Editing a nanobody against a Clostridium botulinum YopX protein

The target was the YopX protein domain-containing protein from Clostridium botulinum.

Target sequence: MRKIKFRAWDKIDEKIREVTLIDFEYKKVKLLNDYTDESYLRNFEEVILLEYTGLKDVNNKEFYEGDILHIEIKDKKIKNKIIASSNEVVEHKGYKFGVVWGGHRDFIGLDGFYNTTFKVIGNVYEDSKLLQEG

Starting nanobody, numbered sequentially rather than by an antibody scheme: QVQLQESGGGLVQAGGSLRLSCAASGITFDHGIMAWYRQTPGKQRERIAIILKRGSTSYVDSVKGRFTISRDDAKNTMYLQMNSLIPEDTAVYYCNLLNTYEPPLRGFWGRGTQVTVSS

A model of the two together, with the target as the first chain:
């Protein structure tokens, strides 16, 4: 079964939260504050839902739509040589999660990367200044 | 349907100025991160200016002090003021919008506008 999970940007608290329930009838989202172990409700318009990509980074961290990845492509022949790197936002386009990548700035699905490490370094809501460092 | 349309490009003498505009339909600019890119034939597309949701701006060194990115949320339009133009600024200029407000989170591109700086 495909794993379906979400985080949310809570516009009120300005925090990324785990989503534990989505109620489409009443248009509510149940969020978990993992520091206090307390759950609370938000209206749909009070959050931005961020979908899990189904992938984990180099540190085994699950990553989501809107996360910022540090991406490094390694040389096939020269051990540990980094041949390209940049910080890119995880986007959702069509049926794929991916990033805008390379000198032509094409959208590349995450499944189209080889000899590559991904590392979650932030998200576009809390850490957007990382996009200025590119 | 989201569309971005650049305008204001053209032929200009070195030392001159141009103002590029990027108008959006189907999405509002105040919900995203916006940037200007440029590309010359045979070269990589370069992000030259970025403006964040809260208004913070950043520029590559080659345009810093000469170019200014701005936006007018009431007109749903982004601008690039280009002063002290040099022949090396000749390129196709693209506007880019990363939607961060309403999933799916993704970027959109304009079709580009040509800027040609003659010596």
């Amino acid at each position: 079964m495909r794993k379906i999970k979400f985080r949310a940007w809570d516009k009120i608290d300005e925090k990324i939260r785990e989503v534990t329930l989505i109620d489409f009838e009443y248009k509510k989202v149940k969020l978990l504050n993992d520091y206090t172990d307390e759950s609370y409700l938000r209206n749909f318009e009070e959050v931005i839902l961020l979908e899990y990509t189904g992938l984990k980074d180099v540190n085994n961290k699950e990553f989501y739509e809107g996360d910022i990845l540090h991406i490094e492509i390694k040389d096939k022949k020269i051990k540990n040589k980094i041949i390209a790197s940049s910080n890119e936002v995880v986007e959702h386009k069509g049926y794929k999660f991916g990033v805008v990548w390379g000198g032509h700035r094409d959208f590349i699905g995450l499944d189209g990367f080889y000899n590559t490490t991904f590392k979650v370094i932030g998200n576009v809501y809390e850490d957007s200044k990382l996009l200025q460092e590119g | 349907q989201v569309q971005l349309q650049e305008s204001g490009g053209g032929l200009v003498q070195a030392g001159g100025s141009l103002r590029l505009s990027c108008a959006a339909s189907g999405i509002t600019f105040d919900h995203g991160i916006m940037a200007w890119y440029r590309q010359t034939p045979g070269k990589q597309r370069e992000r030259i200016a970025i403006i964040l949701k809260r208004g913070s701006t950043s520029y590559v060194d080659s345009v810093k002090g000469r170019f200014t990115i701005s936006r007018d949320d009431a007109k749903n339009t982004m601008y690039l003021q280009m002063n002290s133009l040099i022949p090396e600024d000749t390129a196709v200029y693209y506007c880019n919008l990363l939607n961060t407000y309403e999933p799916p989170l993704r970027g959109f591109w304009g079709r580009g506008t040509q800027v040609t700086v003659s010596s």

All structures and changes in binding were computed, and none was checked by experiment.

The binder was first altered by L52→S + R106→Q, and its predicted grip was greatly loosened. In the starting design, the initial parent, CDR2 residue L52 rested against target S128, K129 and Q132, while CDR3 residue R106 lay against the similarly charged target K93. The variant could not be placed reliably on the target, so neither edit could be singled out.

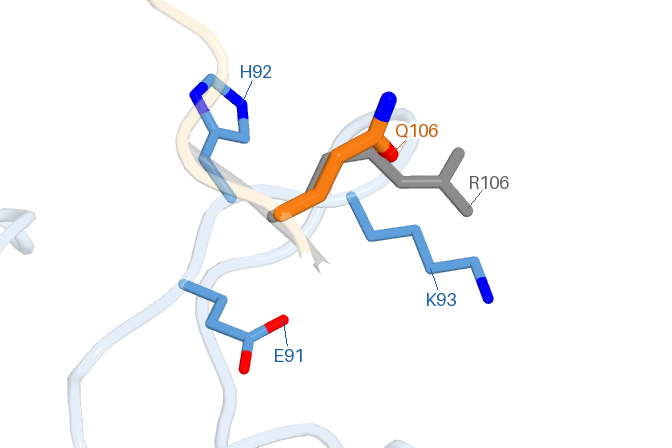
Binder edit R106→Q near target E91, H92 and K93, with the old side chain gray, the new one orange and target residues blue. Throughout, dashed lines are the polar contacts of just the one model drawn; the text follows the consensus of the predictions, so the two can differ.

The R54→K + P104→G variant was predicted to be a far weaker binder than the parent. Binder R54 had formed a salt bridge from CDR2 to target E14, and binder P104 had leaned on target H92. Lysine keeps the charge and glycine frees the backbone, but without a dependable model of the complex, the cause stayed unclear.

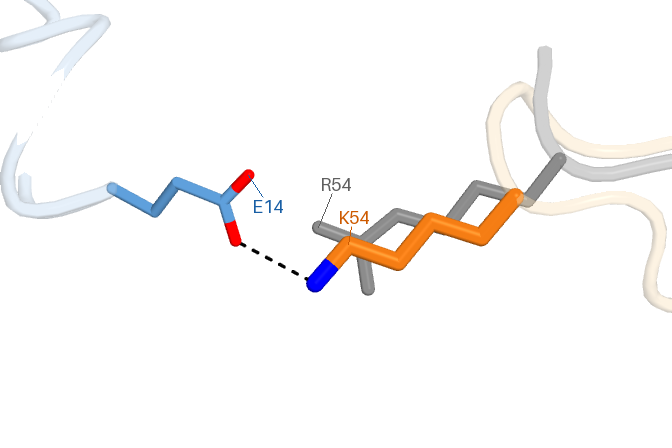
Binder edit R54→K beside target E14.

Between the parent and the CDR3 variant P103→G + P104→G + G107→T, the better predicted binder was the variant. The prolines had touched target I48 and H92, whereas the glycines only grazed target E65 and H92. Binder T107 kept the backbone hydrogen bond to target E91, added one through its hydroxyl, and met target V100. The binder also shifted, bringing its CDR1 residues D30 and H31 onto target K11. Threonine's contacts, a more flexible loop or both may have helped. This variant became the parent.

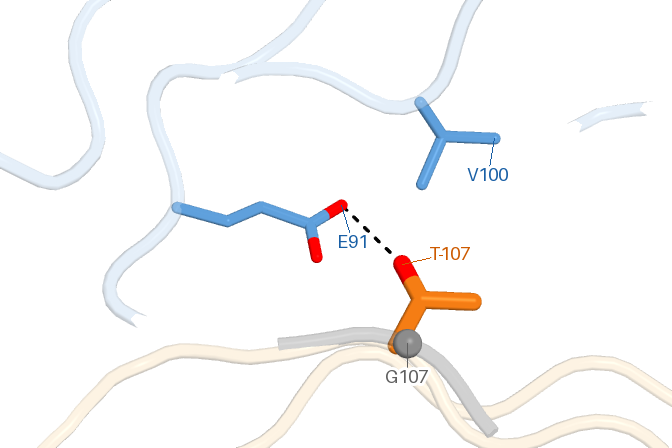
Binder edit G107→T with target E91 and V100.

The edits R54→I + R106→K loosened the binder's modelled grip. Isoleucine, being uncharged, gave up the salt bridge to target E14 and found no lasting partner. Binder K106 stayed positive but left target K93, only brushing E91 and H92. The lost charge pair was a plausible cause, though it was not tested alone.

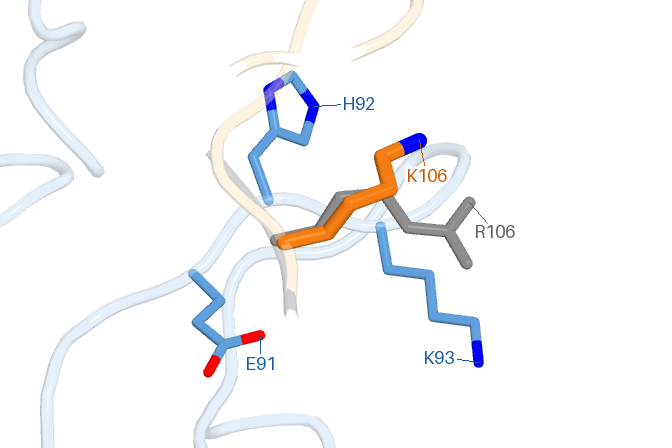
Binder edit R106→K near target E91, H92 and K93.

As a variant of the parent, I50→Q + G104→L was a much weaker binder in the prediction. Binder I50, in CDR2, had nestled against target L131 and Q132, while binder G104 made little contact. No trustworthy complex emerged. A polar amide may have suited the target leucine poorly, or CDR3 may have needed its glycine.

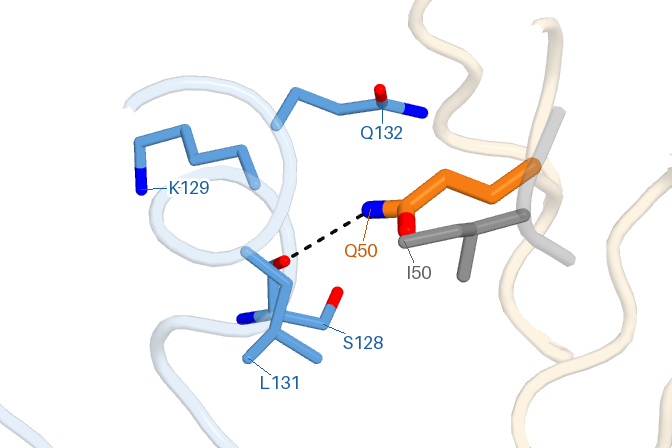
Binder edit I50→Q with target S128, K129, L131 and Q132.

Of the parent and the M34→L + R54→K variant, the variant was expected to bind better. Binder position 34, in CDR1, had no stable target contact with either side chain. Binder K54 bridged to target E14 as arginine had, and binder S58 lost a backbone hydrogen bond to target Q132. These contacts did not explain the gain. Both edits were carried forward.

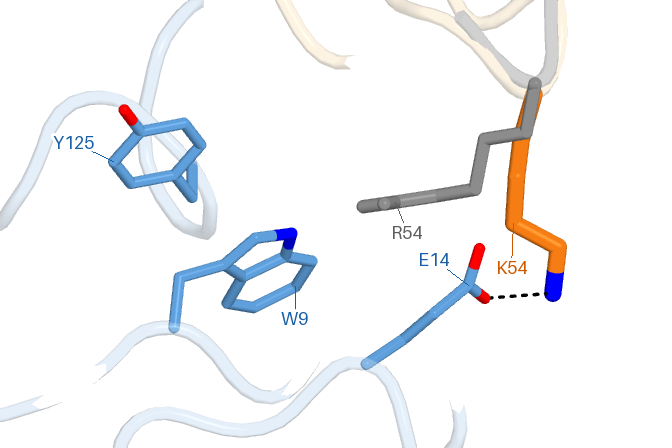
Binder edit R54→K with target W9, E14 and Y125.

The new parent was altered by K54→R + S58→E + G104→N, which weakened its predicted hold. Binder R54 retained the bridge to target E14, and binder E58 touched target K129 as serine had, without forming a salt bridge. Binder N104 even gained a hydrogen bond to target H92. The contacts left the loss unexplained, a reminder that an extra hydrogen bond need not improve a design.

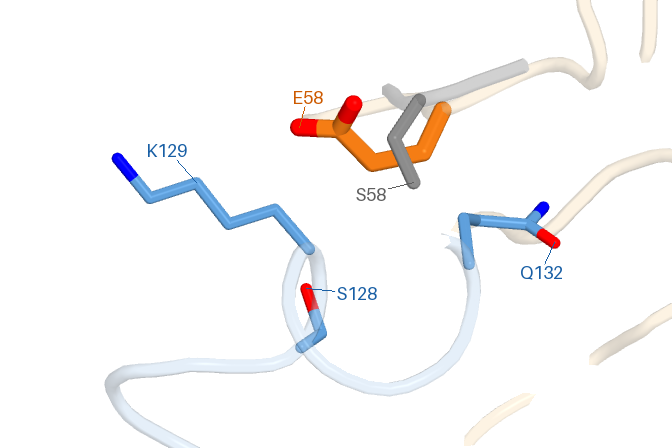
Binder edit S58→E near target S128, K129 and Q132.

The D30→Y + H31→D + L98→G variant was computed to bind far more weakly than the parent, and it found no convincing position on the target. Binder D30 had paired with target K11, with binder H31 alongside, and binder L98 had covered target V89, E91 and V124. Moving the negative charge and stripping a hydrophobic side chain from CDR3 could each have been costly.

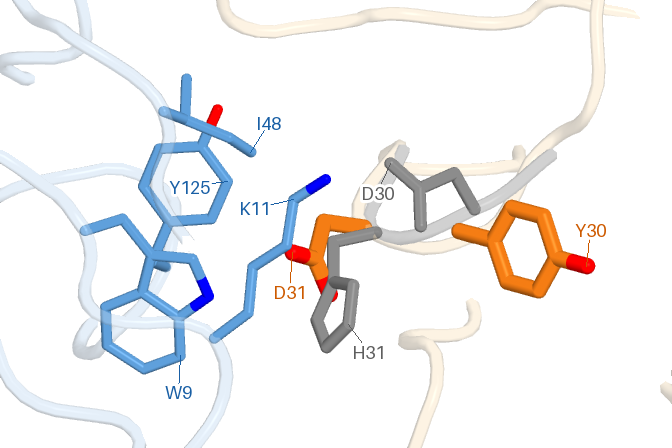
Binder edits H31→D + D30→Y, laid onto the parent's pose, with target W9, K11, I48 and Y125.

Between the parent and H31→R + T107→G, the better predicted binder was the parent, by a wide margin. Binder R31 still touched target K11 but put a positive charge beside it, and the salt bridge from binder D30 disappeared. Binder G107 kept only the backbone bond to target E91, losing the hydroxyl bond and the contact with target V100. Both changes probably hurt, despite a new bridge from binder K53 to target E14.

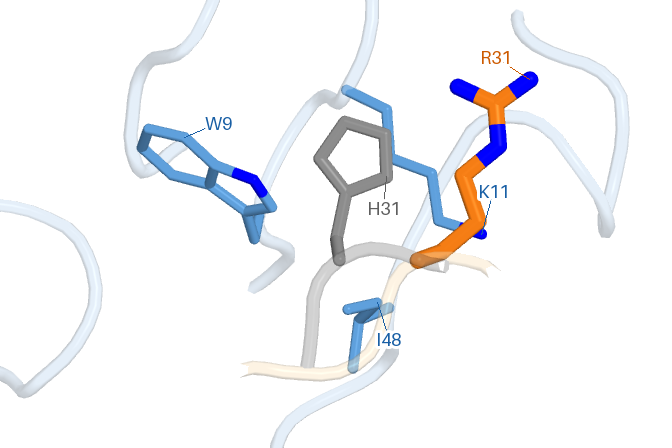
Binder edit H31→R with target W9, K11 and I48.

With H31→V + S58→Q, the binder's computed grip slackened. Binder V31 stayed against target K11 and also reached I48, while binder Q58 stayed against target K129 and added a hydrogen bond to S128. Elsewhere, binder I33 lost its contact with target Y125. That may have mattered, but the contacts gave no clear explanation.

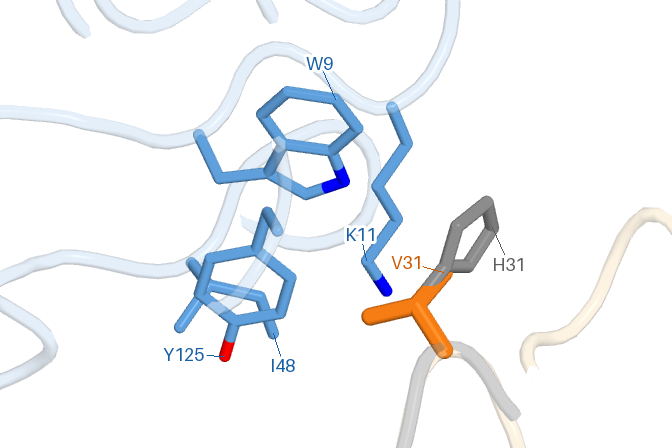
Binder edit H31→V with target W9, K11, I48 and Y125.

As a variant of the parent, T100→A + R106→Q was a stronger predicted binder. Binder position 100, in CDR3, only skimmed target I48 before and after. Neutral Q106 of the binder lay against target K93, plausibly relieving the repulsion that arginine had brought. Hydrogen bonds also appeared from binder H31 to target W9 and from the binder's G103 backbone to target H92. Neither edit was isolated, and both passed into the new parent.

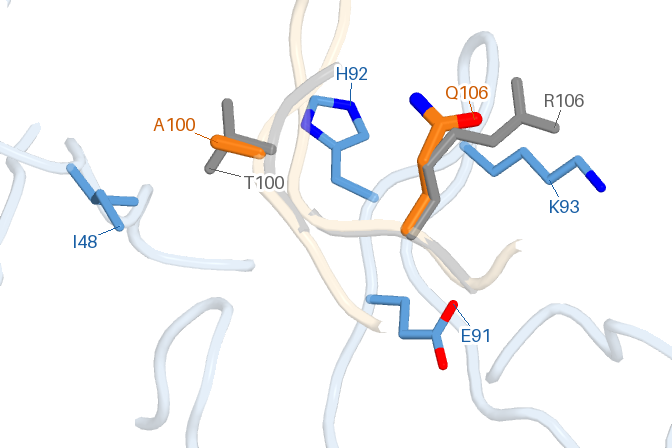
Binder edits R106→Q + T100→A with target I48, E91, H92 and K93.

Of the parent and L105→K + T107→Y, the parent was expected to bind far better. Binder L105 had lain against target E65, its backbone bonded to E65 and H92, and binder T107 had engaged target E91 and V100. The variant yielded no reliable structure. Tyrosine may have been too bulky, or lysine may have unsettled this stretch of CDR3 despite the nearby glutamate.

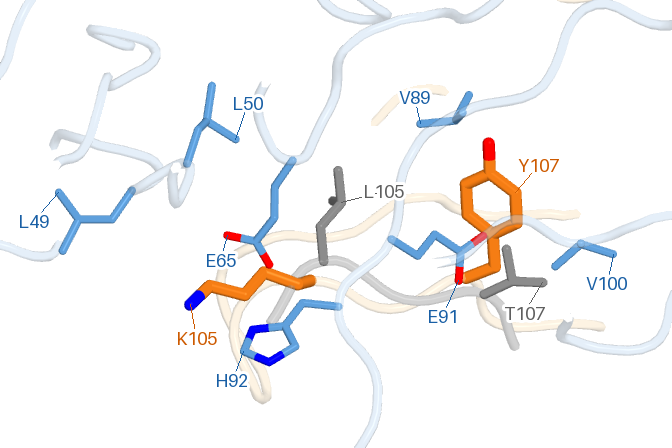
Binder edits L105→K + T107→Y with target L50, E65, E91, H92 and V100.

The binder was next altered by S58→D + Y59→H in CDR2, and its predicted hold was loosened. Binder position 58 traded target K129 for Q132, which binder position 59 continued to graze. The framework lost contacts from Y37, R47 and I48 to target R105, N87 and Q132, respectively, suggesting that the cost arose beyond the edited residues.

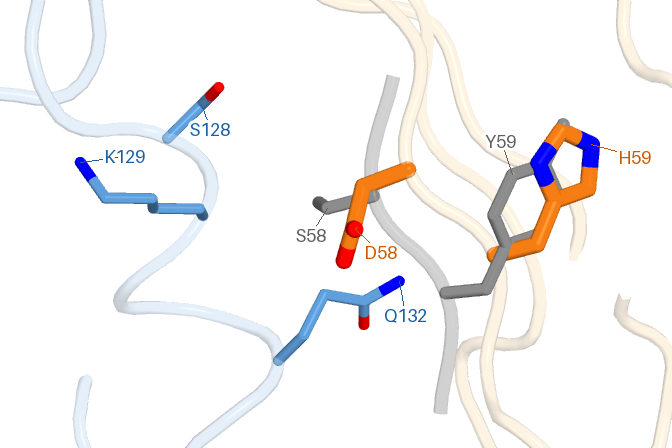
Binder edits S58→D + Y59→H near target S128, K129 and Q132.

The L52→Y + S58→T + T107→H variant was modelled as a much weaker binder than the parent. Binder L52 had sat against target Y125 and S128, S58 against target K129, and T107 against target E91 and V100. Rings at 52 or 107 may have crowded the interface, but no dependable complex was available to check this.

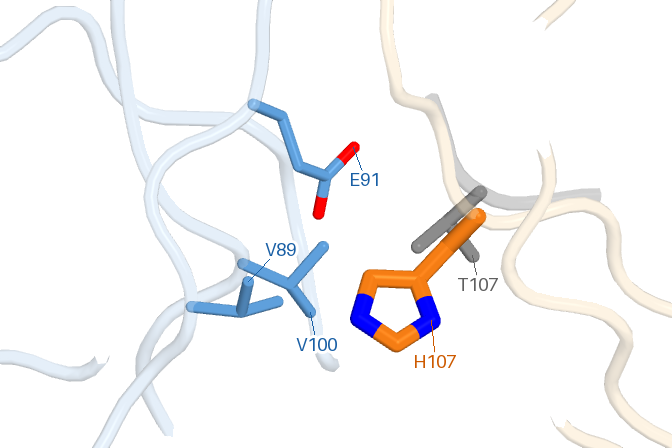
Binder edit T107→H with target V89, E91 and V100.

Between the parent and I33→M + L52→P + Y59→W, neither was clearly the better predicted binder. Binder M33 kept target V124 and exchanged Y125 for L131, while binder P52 left target Y125 and scarcely reached S128. Binder position 59 remained marginal, and binder R47 lost its salt bridge to target E88 but gained a backbone bond to target Q132. Gains and losses apparently balanced, and the parent was retained.

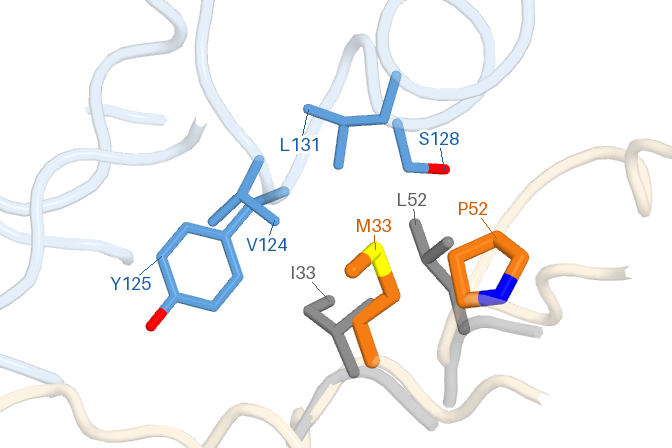
Binder edits I33→M + L52→P with target V124, Y125, S128 and L131.

The edits L98→H + G104→S sharply weakened the binder's predicted grip, leaving no credible bound arrangement. Binder L98 had contacted target V89, E91 and V124, and polar histidine probably suited the valines poorly. Binder G104 had hardly met the target, but serine could have restricted the loop's shape.

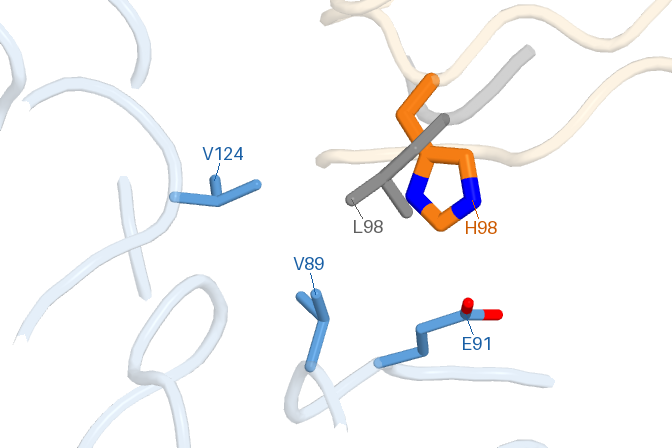
Binder edit L98→H with target V89, E91 and V124.

The best design overall carried M34→L + R54→K + T100→A + P103→G + P104→G + R106→Q + G107→T. It was predicted to bind far better than the starting nanobody, with a confidently modelled interface.

Final sequence: QVQLQESGGGLVQAGGSLRLSCAASGITFDHGILAWYRQTPGKQRERIAIILKKGSTSYVDSVKGRFTISRDDAKNTMYLQMNSLIPEDTAVYYCNLLNAYEGGLQTFWGRGTQVTVSS

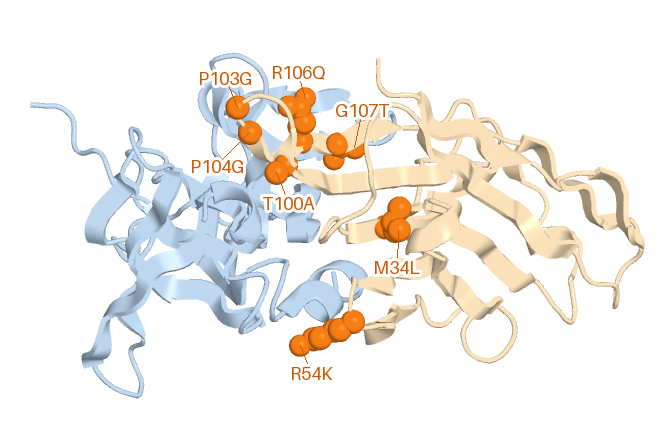
The final complex, with the target pale blue, the binder pale orange and side chains that differ from the start as orange spheres.

For this target, the predictions favored a CDR3 whose backbone bonded to target E65, E91 and H92. They favored leucine at binder positions 98 and 105, a small hydroxyl-bearing threonine at 107, and neutral glutamine at 106 beside target K93. In CDR1, they favored acidic D30 and H31 at target K11, with a hydrophobic residue at 33 against target V124. Binder I50 and framework R47 held the region around target L131, while framework Y37, R45 and W109 gathered around target R105.

The predictions disfavored variants that put positive charge beside target K11, removed the hydrophobic side chain at binder 50 or 98, placed a ring at 107, or replaced S58 or the newly acquired G104. Losing the positive charge at binder 54 also accompanied a decline, although its bridge to target E14 was not among the final contacts. Because every variant combined edits, each of these preferences remained an inference.